The target is a putative antibiotic biosynthesis monooxygenase from bacteria, possibly just one domain of it.

Target sequence: MIVMIVVRITLNVRAEKQMELLQTLLSLIEPVKKEKGCKSYAIFCDIKDKNSFCIMEEWTTQKDLNRHLKSLRFGVLLGTKPLLQKPPIVRIHTKAGVQGMAAVEEARAQGGE

Starting minibinder sequence: MSEKELKKALKKAKKEYKKAKKKAKRDGDKEELFKIAGDGWKLYGAFKDEKLREKAKKLAMKVLKLI

Predicted complex (target, then binder):
């Protein structure tokens, strides 16, 4: 199957909250990987900056990504904002170009399916 | 939201946790656990009182262990 969409999420955690964020993100890996259309869900931490985390996601279709963005699992990620130094930075790469957090907010405002 | 309303929300989330834990064990349905974990982090961010912030954090972390 072809990966059509790549999502990169940058999380800059507050000092002394690295373990709370890490445990939250680790709990999401298997549930998200089971979602329809998820081809990859991986978490990275900068070796030289323990406060810098990155989530890399790969999705087959926009429809499947939109369902994920509306999900309670993505809601948990957004709920971690109090653990962060600044809001999460989202980059969604499709054939049409790059989108940011505004696309996430729009998808979630459309309500559940 | 007032501190009183936030305390009420935390108490409600703890009650919902008990129900969600049983549902996850019974059916494997973990959707409510995700909701409670997210709510726990939001409450953690909203409380000014450190004891209440810690309770909200503990709830979120406890829920995450079941996911």
């Amino acid at each position: 199957m072809i990966v059509m969409i790549v999502v990169r999420i940058t999380l800059n955690v507050r000092a002394e909250k690295q373990m709370e964020l890490l445990q939250t993100l680790l709990s999401l890996i298997e549930p998200v990987k089971k979602e329809k259309g998820c081809k990859s869900y991986a978490i990275f931490c900068d070796i030289k900056d323990k406060n810098s985390f990155c989530i890399m996601e790969e999705w087959t279709t926009q429809k499947d990504l939109n369902r994920h963005l509306k999900s309670l699992r993505f809601g948990v990620l957004l709920g971690t904002k109090p653990l962060l130094q600044k809001p999460p930075i989202v980059r969604i790469h499709t054939k049409a170009g790059v989108q940011g957090m505004a696309a996430v907010e729009e998808a979630r405002a459309q309500g559940g399916e | 939201m007032s501190e009183k309303e936030l305390k009420k929300a935390l108490k409600k989330a703890k009650k919902e946790y008990k129900k969600a834990k049983k549902k996850a064990k019974r059916d494997g349905d973990k959707e409510e656990l995700f909701k409670i974990a997210g709510d726990g982090w939001k409450l953690y961010g909203a409380f000014k009182d450190e004891k209440l912030r810690e309770k909200a954090k503990k709830l979120a972390m406890k829920v995450l262990k079941l996911i």

All structures and binding outcomes described here are computed, not measured.

Q: Trial 1 makes p.Ala37Leu + p.Lys57Arg in the starting design, our initial reference. The binder's Ala37, in helix 2, rests against target Val76, and its Lys57, in helix 3, forms a salt bridge with target Glu20 near target Lys17. What happens?

A: The pair is predicted to improve binding and becomes the reference. Leu37 still meets Val76, and Arg57 keeps the salt bridge. Leucine may fill the space better, and arginine may pair better with the carboxylate, but neither can be credited separately.

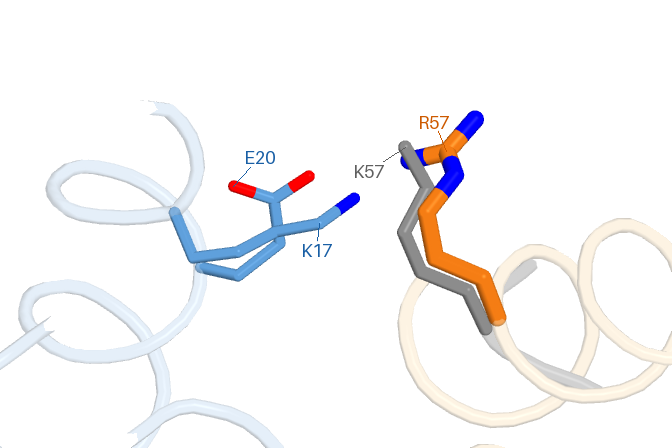
The p.Lys57Arg substitution beside target Lys17 and Glu20, with the old side chain in gray, the new one in orange and target residues in blue. These views use one predicted model apiece and draw its polar contacts as dashes; the discussion ignores those that don't recur across predictions.

Q: Trial 2 changes the same binder positions with p.Leu37Glu + p.Arg57Met. Leu37 touches target Val76, and Arg57 pairs with target Glu20. How does this compare?

A: It underperforms badly in silico, and no reliable binding arrangement emerges. Putting a charge against valine while removing the partner of Glu20 could be costly at both sites.

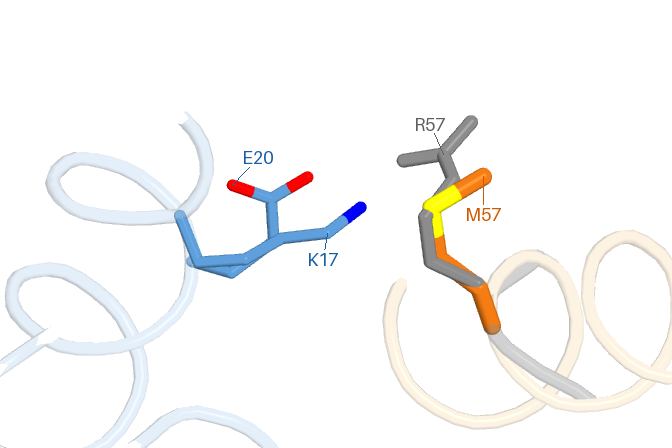
The p.Arg57Met substitution, overlaid on the reference's pose, with target Lys17 and Glu20.

Q: Trial 3 is p.Gly45Asp + p.Leu64Met. The binder's Gly45, in helix 2, grazes target Pro82, while its Leu64, in helix 3, lies against target Gln23 and Thr24. Is there room for these side chains?

A: The calculation strongly disfavors the pair and cannot place the binder with confidence. Aspartate may bring unwelcome bulk and charge next to the proline, though methionine could also contribute.

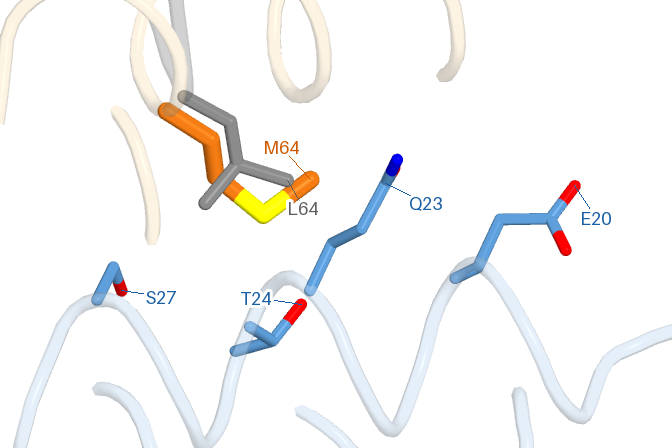
The p.Leu64Met substitution with target Glu20, Gln23, Thr24 and Ser27.

Q: In trial 4, p.Glu31Tyr + p.Leu37Met replaces two residues of binder helix 2. Glu31 forms a salt bridge with target Arg73, and Leu37 contacts target Val76. What should we expect?

A: This is predicted to impair binding severely, leaving the binder's position uncertain. Tyrosine cannot supply the negative charge that complements Arg73, and flexible methionine may fit less well than leucine.

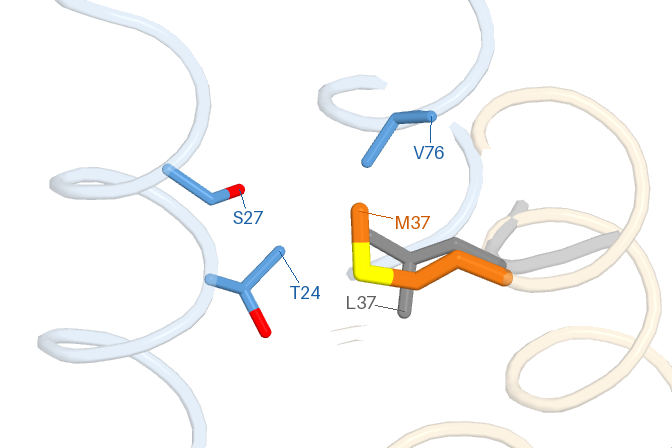
The p.Leu37Met substitution with target Thr24, Ser27 and Val76.

Q: Trial 5 makes p.Phe34Ala. The binder's Phe34, in helix 2, spreads across target Leu28, Pro31, Leu72, Arg73 and Val76. How much does the ring matter?

A: Its removal is predicted to be harmless, with no clear gain either, so the reference stays. Ala34 reaches only Leu72 and Arg73. The contacts do not explain why losing so much nonpolar packing makes so little difference.

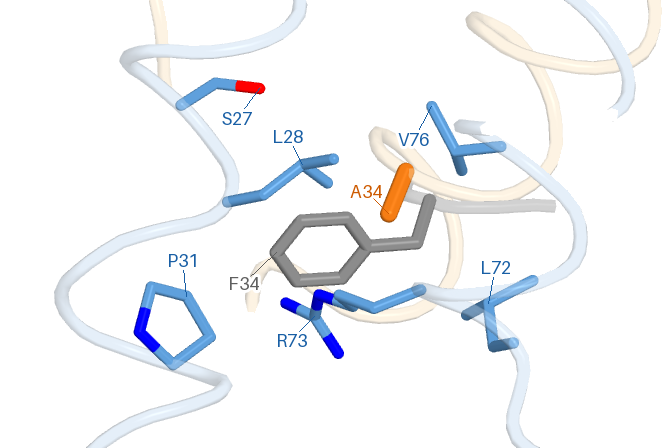
The p.Phe34Ala substitution with target Ser27, Leu28, Pro31, Leu72, Arg73 and Val76.

Q: Trial 6 tries p.Glu31Arg + p.Leu37Met, at the binder residues that pair with target Arg73 and touch target Val76, respectively. Where does this land?

A: The variant underperforms by a wide margin in silico. Met37 keeps the Val76 contact, but Arg31 loses the salt bridge and only brushes target Leu72. A positive charge near Arg73 is a plausible cause, although methionine is not cleared.

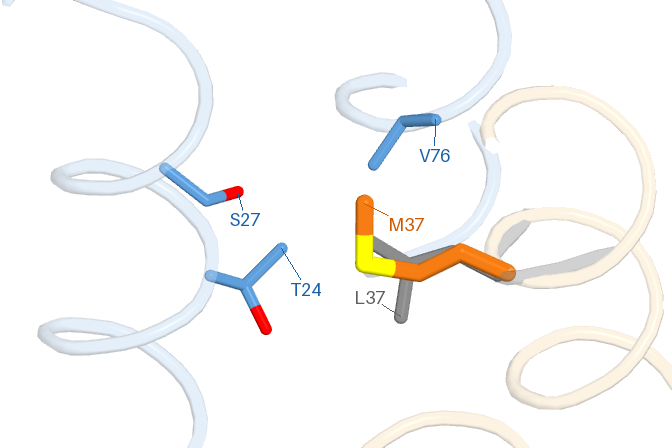
The p.Leu37Met substitution with target Thr24, Ser27 and Val76.

Q: Trial 7 combines p.Glu31Arg + p.Arg57Ser. The binder's Glu31 and Arg57 form salt bridges with target Arg73 and Glu20, respectively. What follows?

A: The combination is predicted to be harmful. Both bridges disappear, and Ser57 hardly reaches the target. The binder's Glu54 picks up a bridge to target Lys17, but its Tyr44 loses a hydrogen bond to that lysine, and its Phe34 and Lys42 lose contact with target Leu72 and Gly79. The new charge pair apparently cannot make up for these losses.

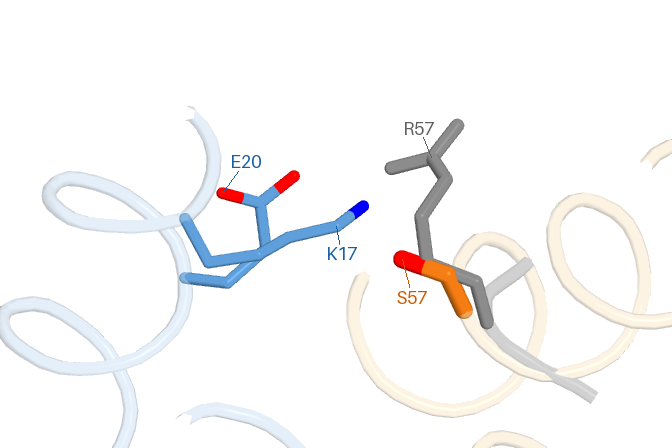
The p.Arg57Ser substitution with target Lys17 and Glu20.

Q: Trial 8 makes p.Leu37Phe alone, enlarging the binder side chain that sits against target Val76. What does an aromatic ring do here?

A: It is heavily disfavored by the calculation. Phe37 touches target Thr24 and Thr80 as well as Val76, yet the binder's Glu31 loses its bridge to Arg73, and its Phe34 loses target Leu28 and Pro31. The ring probably shifts the binder, so a residue can gain contacts while the overall fit suffers.

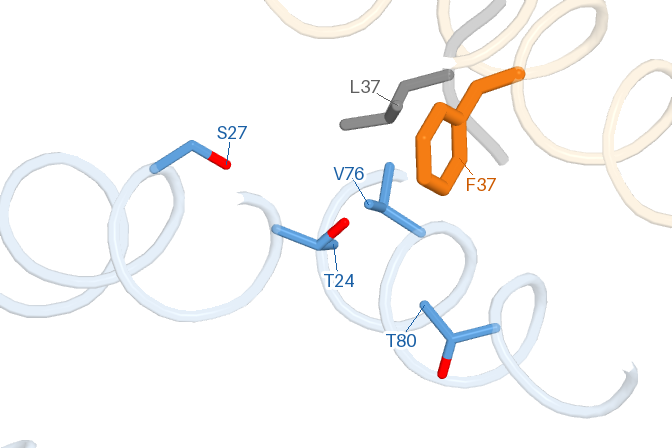
The p.Leu37Phe substitution with target Thr24, Ser27, Val76 and Thr80.

Q: Trial 9 is p.Trp41Asn + p.Leu64Gln. The binder's Trp41, in helix 2, lies against target Glu20, Thr80 and Leu83 and hydrogen-bonds to target Thr24. Its Leu64 meets target Gln23 and Thr24. How do amides fare?

A: They are predicted to be very harmful, and the model finds no dependable docking. Amides can form hydrogen bonds, but probably cannot replace the nonpolar surface of tryptophan and leucine. The blame cannot be divided between them.

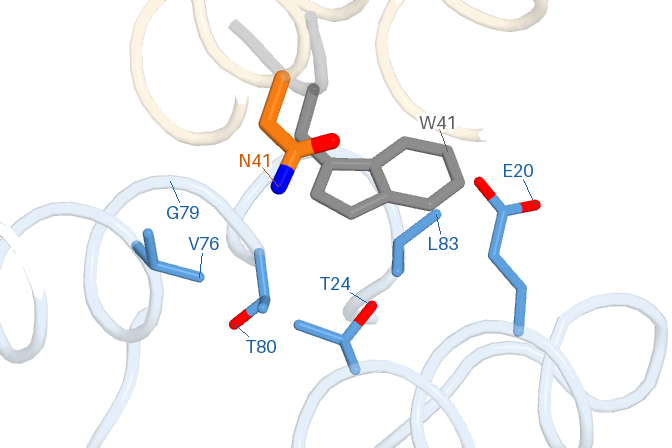
The p.Trp41Asn substitution with target Glu20, Thr24, Val76, Gly79, Thr80 and Leu83.

Q: Trial 10 makes p.Arg57Leu + p.Leu64Met in binder helix 3, where Arg57 pairs with target Glu20 and Leu64 touches target Gln23 and Thr24. What is the result?

A: The design underperforms the reference in silico. Met64 preserves leucine's contacts, while Leu57 only skims target Lys17 and Glu20. The missing salt bridge is the likelier cause, consistent with the other uncharged replacements at 57, though none is tested alone.

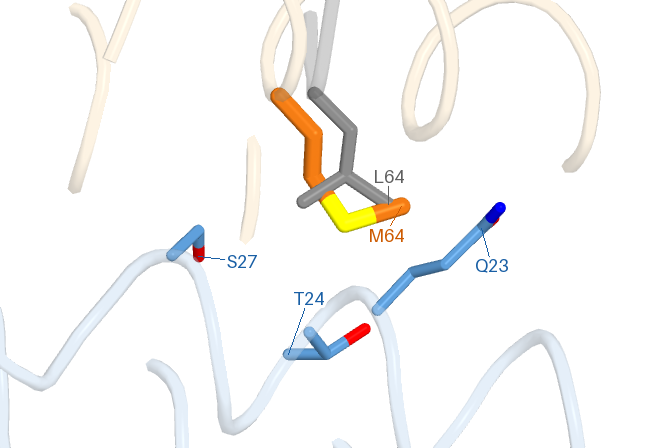
The p.Leu64Met substitution with target Gln23, Thr24 and Ser27.

Q: Trial 11 is p.Leu64Ile, swapping the binder residue against target Gln23 and Thr24 for its isomer. Does the position of a branch matter?

A: The swap is predicted to be helpful, and this design becomes the reference. Ile64 keeps the same partners, and the binder's Met61, a helical turn away, gains contact with Gln23. Branching nearer the backbone may let the two helices fit more snugly.

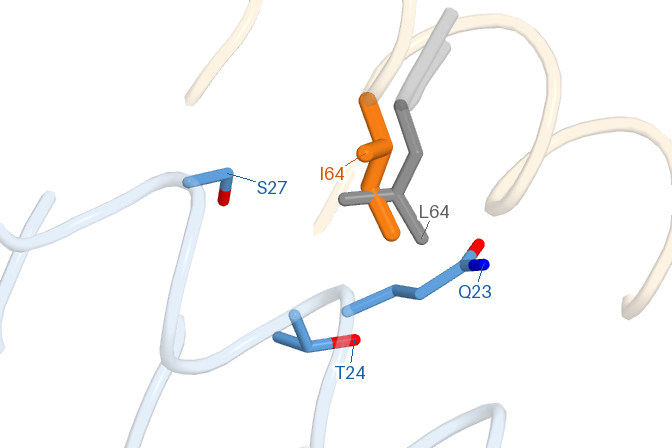
The p.Leu64Ile substitution with target Gln23, Thr24 and Ser27.

Q: Trial 12 makes p.Lys35Arg. The binder's Lys35, in helix 2, leans on target Leu72. Does arginine behave differently?

A: The calculation has no real preference, and the reference is unchanged. Arg35 also touches Leu72, presumably because either side chain offers a hydrocarbon stretch for the leucine to rest against.

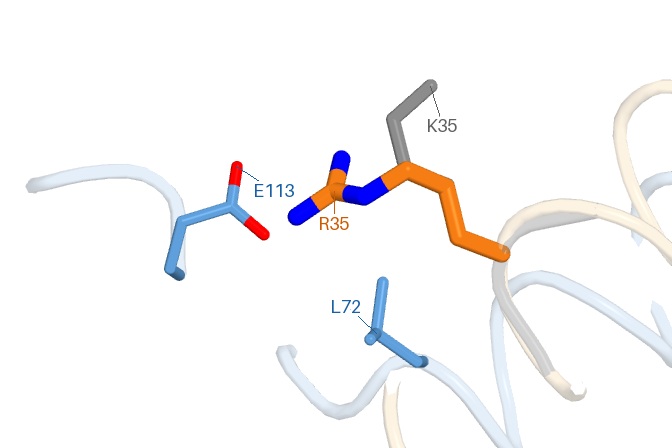
The p.Lys35Arg substitution with target Leu72 and Glu113.

Q: Trial 13 brings p.Asp39Leu + p.Leu52Met, in binder helices 2 and 3. Neither original residue has a consistent contact with the target. What comes of it?

A: The variant performs about like the reference in silico and is not kept. Leu39 and Met52 make no steady contact either, so the added nonpolar surface at 39 seems to find no partner.

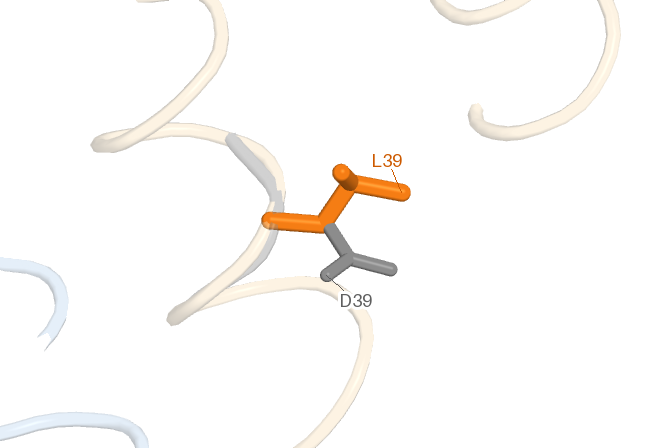
The p.Asp39Leu substitution, with no target residue near enough to draw.

Q: Trial 14, p.Lys7Glu, reverses a charge in binder helix 1, at a residue with no regular contact with the target. Is the reversal felt?

A: Predicted binding is essentially unchanged, and the reference stands. Glu7 likewise stays off the target, probably too far away for its charge to matter.

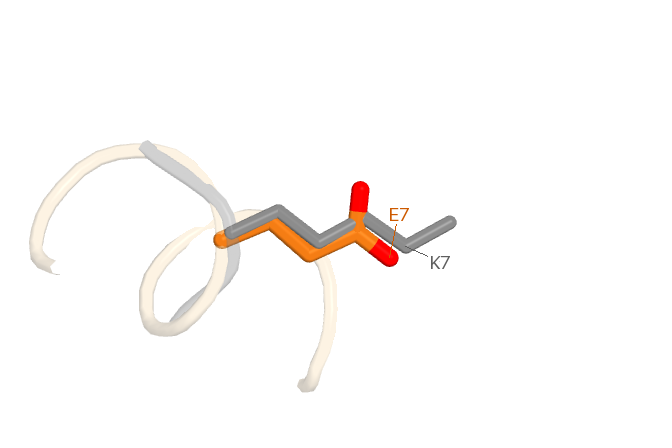
The p.Lys7Glu substitution, with no target residue in the immediate neighborhood.

Q: Trial 15 makes p.Glu32Gly. The binder's Glu32, in helix 2, has no lasting target contact but neighbors Glu31, the partner of target Arg73. What happens without its side chain?

A: The substitution is predicted to be harmless but no better, and is not carried forward. Gly32 makes no steady contact, while Glu31 now also touches target Leu72. The useful charge appears to be specifically the one at 31.

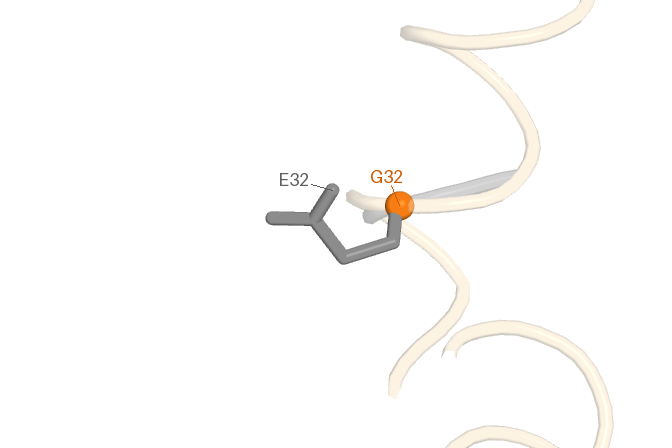
The p.Glu32Gly substitution, with no target residue close enough to show.

Q: Trial 16 is p.Ile64Glu. The binder's Ile64 sits against target Gln23 and Thr24, both polar residues. How does a carboxylate suit them?

A: It is predicted to impair binding sharply, with no trustworthy placement of the binder. Polar residues have carbon surfaces too, and these seem to be what position 64 covers. Glutamate would be costly to strip of water and might be repelled by nearby target Glu20.

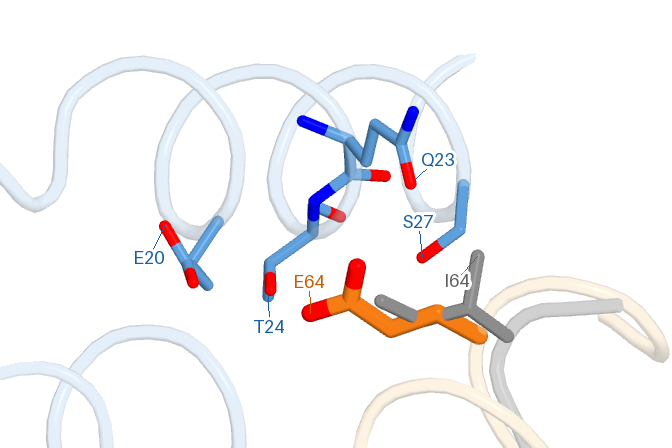
The p.Ile64Glu substitution, overlaid on the reference's pose, with target Glu20, Gln23, Thr24 and Ser27.

Q: Trial 17 makes p.Glu31Trp + p.Tyr44Val. The binder's Glu31 pairs with target Arg73. Its Tyr44, in helix 2, touches target Lys17 and Leu83 and hydrogen-bonds to the lysine. How does this pair do?

A: The calculation disfavors it strongly and leaves the complex poorly defined. Tryptophan cannot form the salt bridge, and valine lacks tyrosine's reach and hydroxyl group. Either loss could be responsible.

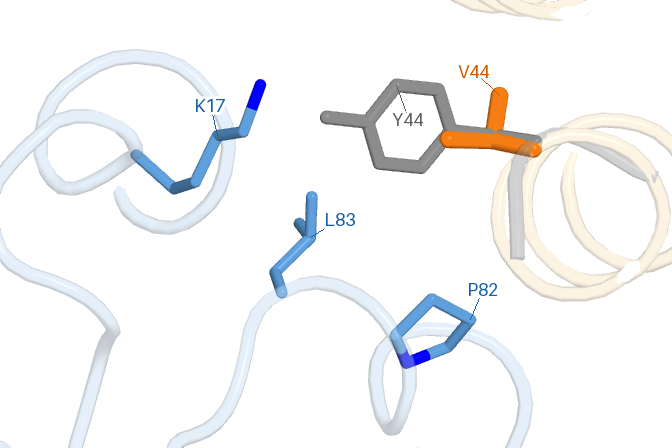
The p.Tyr44Val substitution with target Lys17, Pro82 and Leu83.

The best design overall comes from trial 11 and carries p.Ala37Leu + p.Lys57Arg + p.Leu64Ile. It outperforms the starting design in silico, and its interface is predicted with confidence.

Final sequence: MSEKELKKALKKAKKEYKKAKKKAKRDGDKEELFKILGDGWKLYGAFKDEKLREKARKLAMKVIKLI

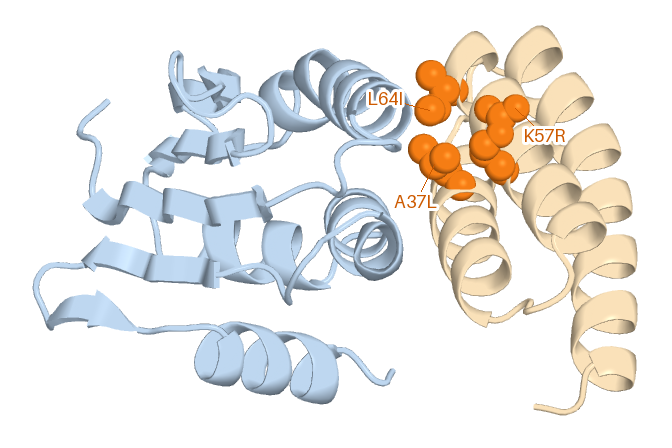
The whole final complex, with the target in pale blue, the binder in pale orange and side chains that differ from the start as orange spheres.

What does this target want from a binder? The predictions favor helices 2 and 3 presenting well-fitted nonpolar side chains, flanked by complementary charges. The clearest evidence is for a medium-sized aliphatic residue, leucine, at binder position 37 against target Val76, and for isoleucine at 64 against target Gln23 and Thr24, with binder Met61 alongside.

They also favor an acid at binder position 31 for target Arg73 and a long basic residue at 57 for target Glu20. The binder's Trp41 and Tyr44 combine aromatic packing with hydrogen bonds to target Thr24 and Lys17. These four positions change only in combinations, so their individual weight is less certain.

The binder's Phe34 proves replaceable despite its broad contacts, and the substitutions at 7, 32, 35, 39 and 52 make little predicted difference. The calculations argue against a bulky ring at 37, a negative charge at 64 and, more tentatively, an acid at 37 or 45 or the loss of either salt bridge.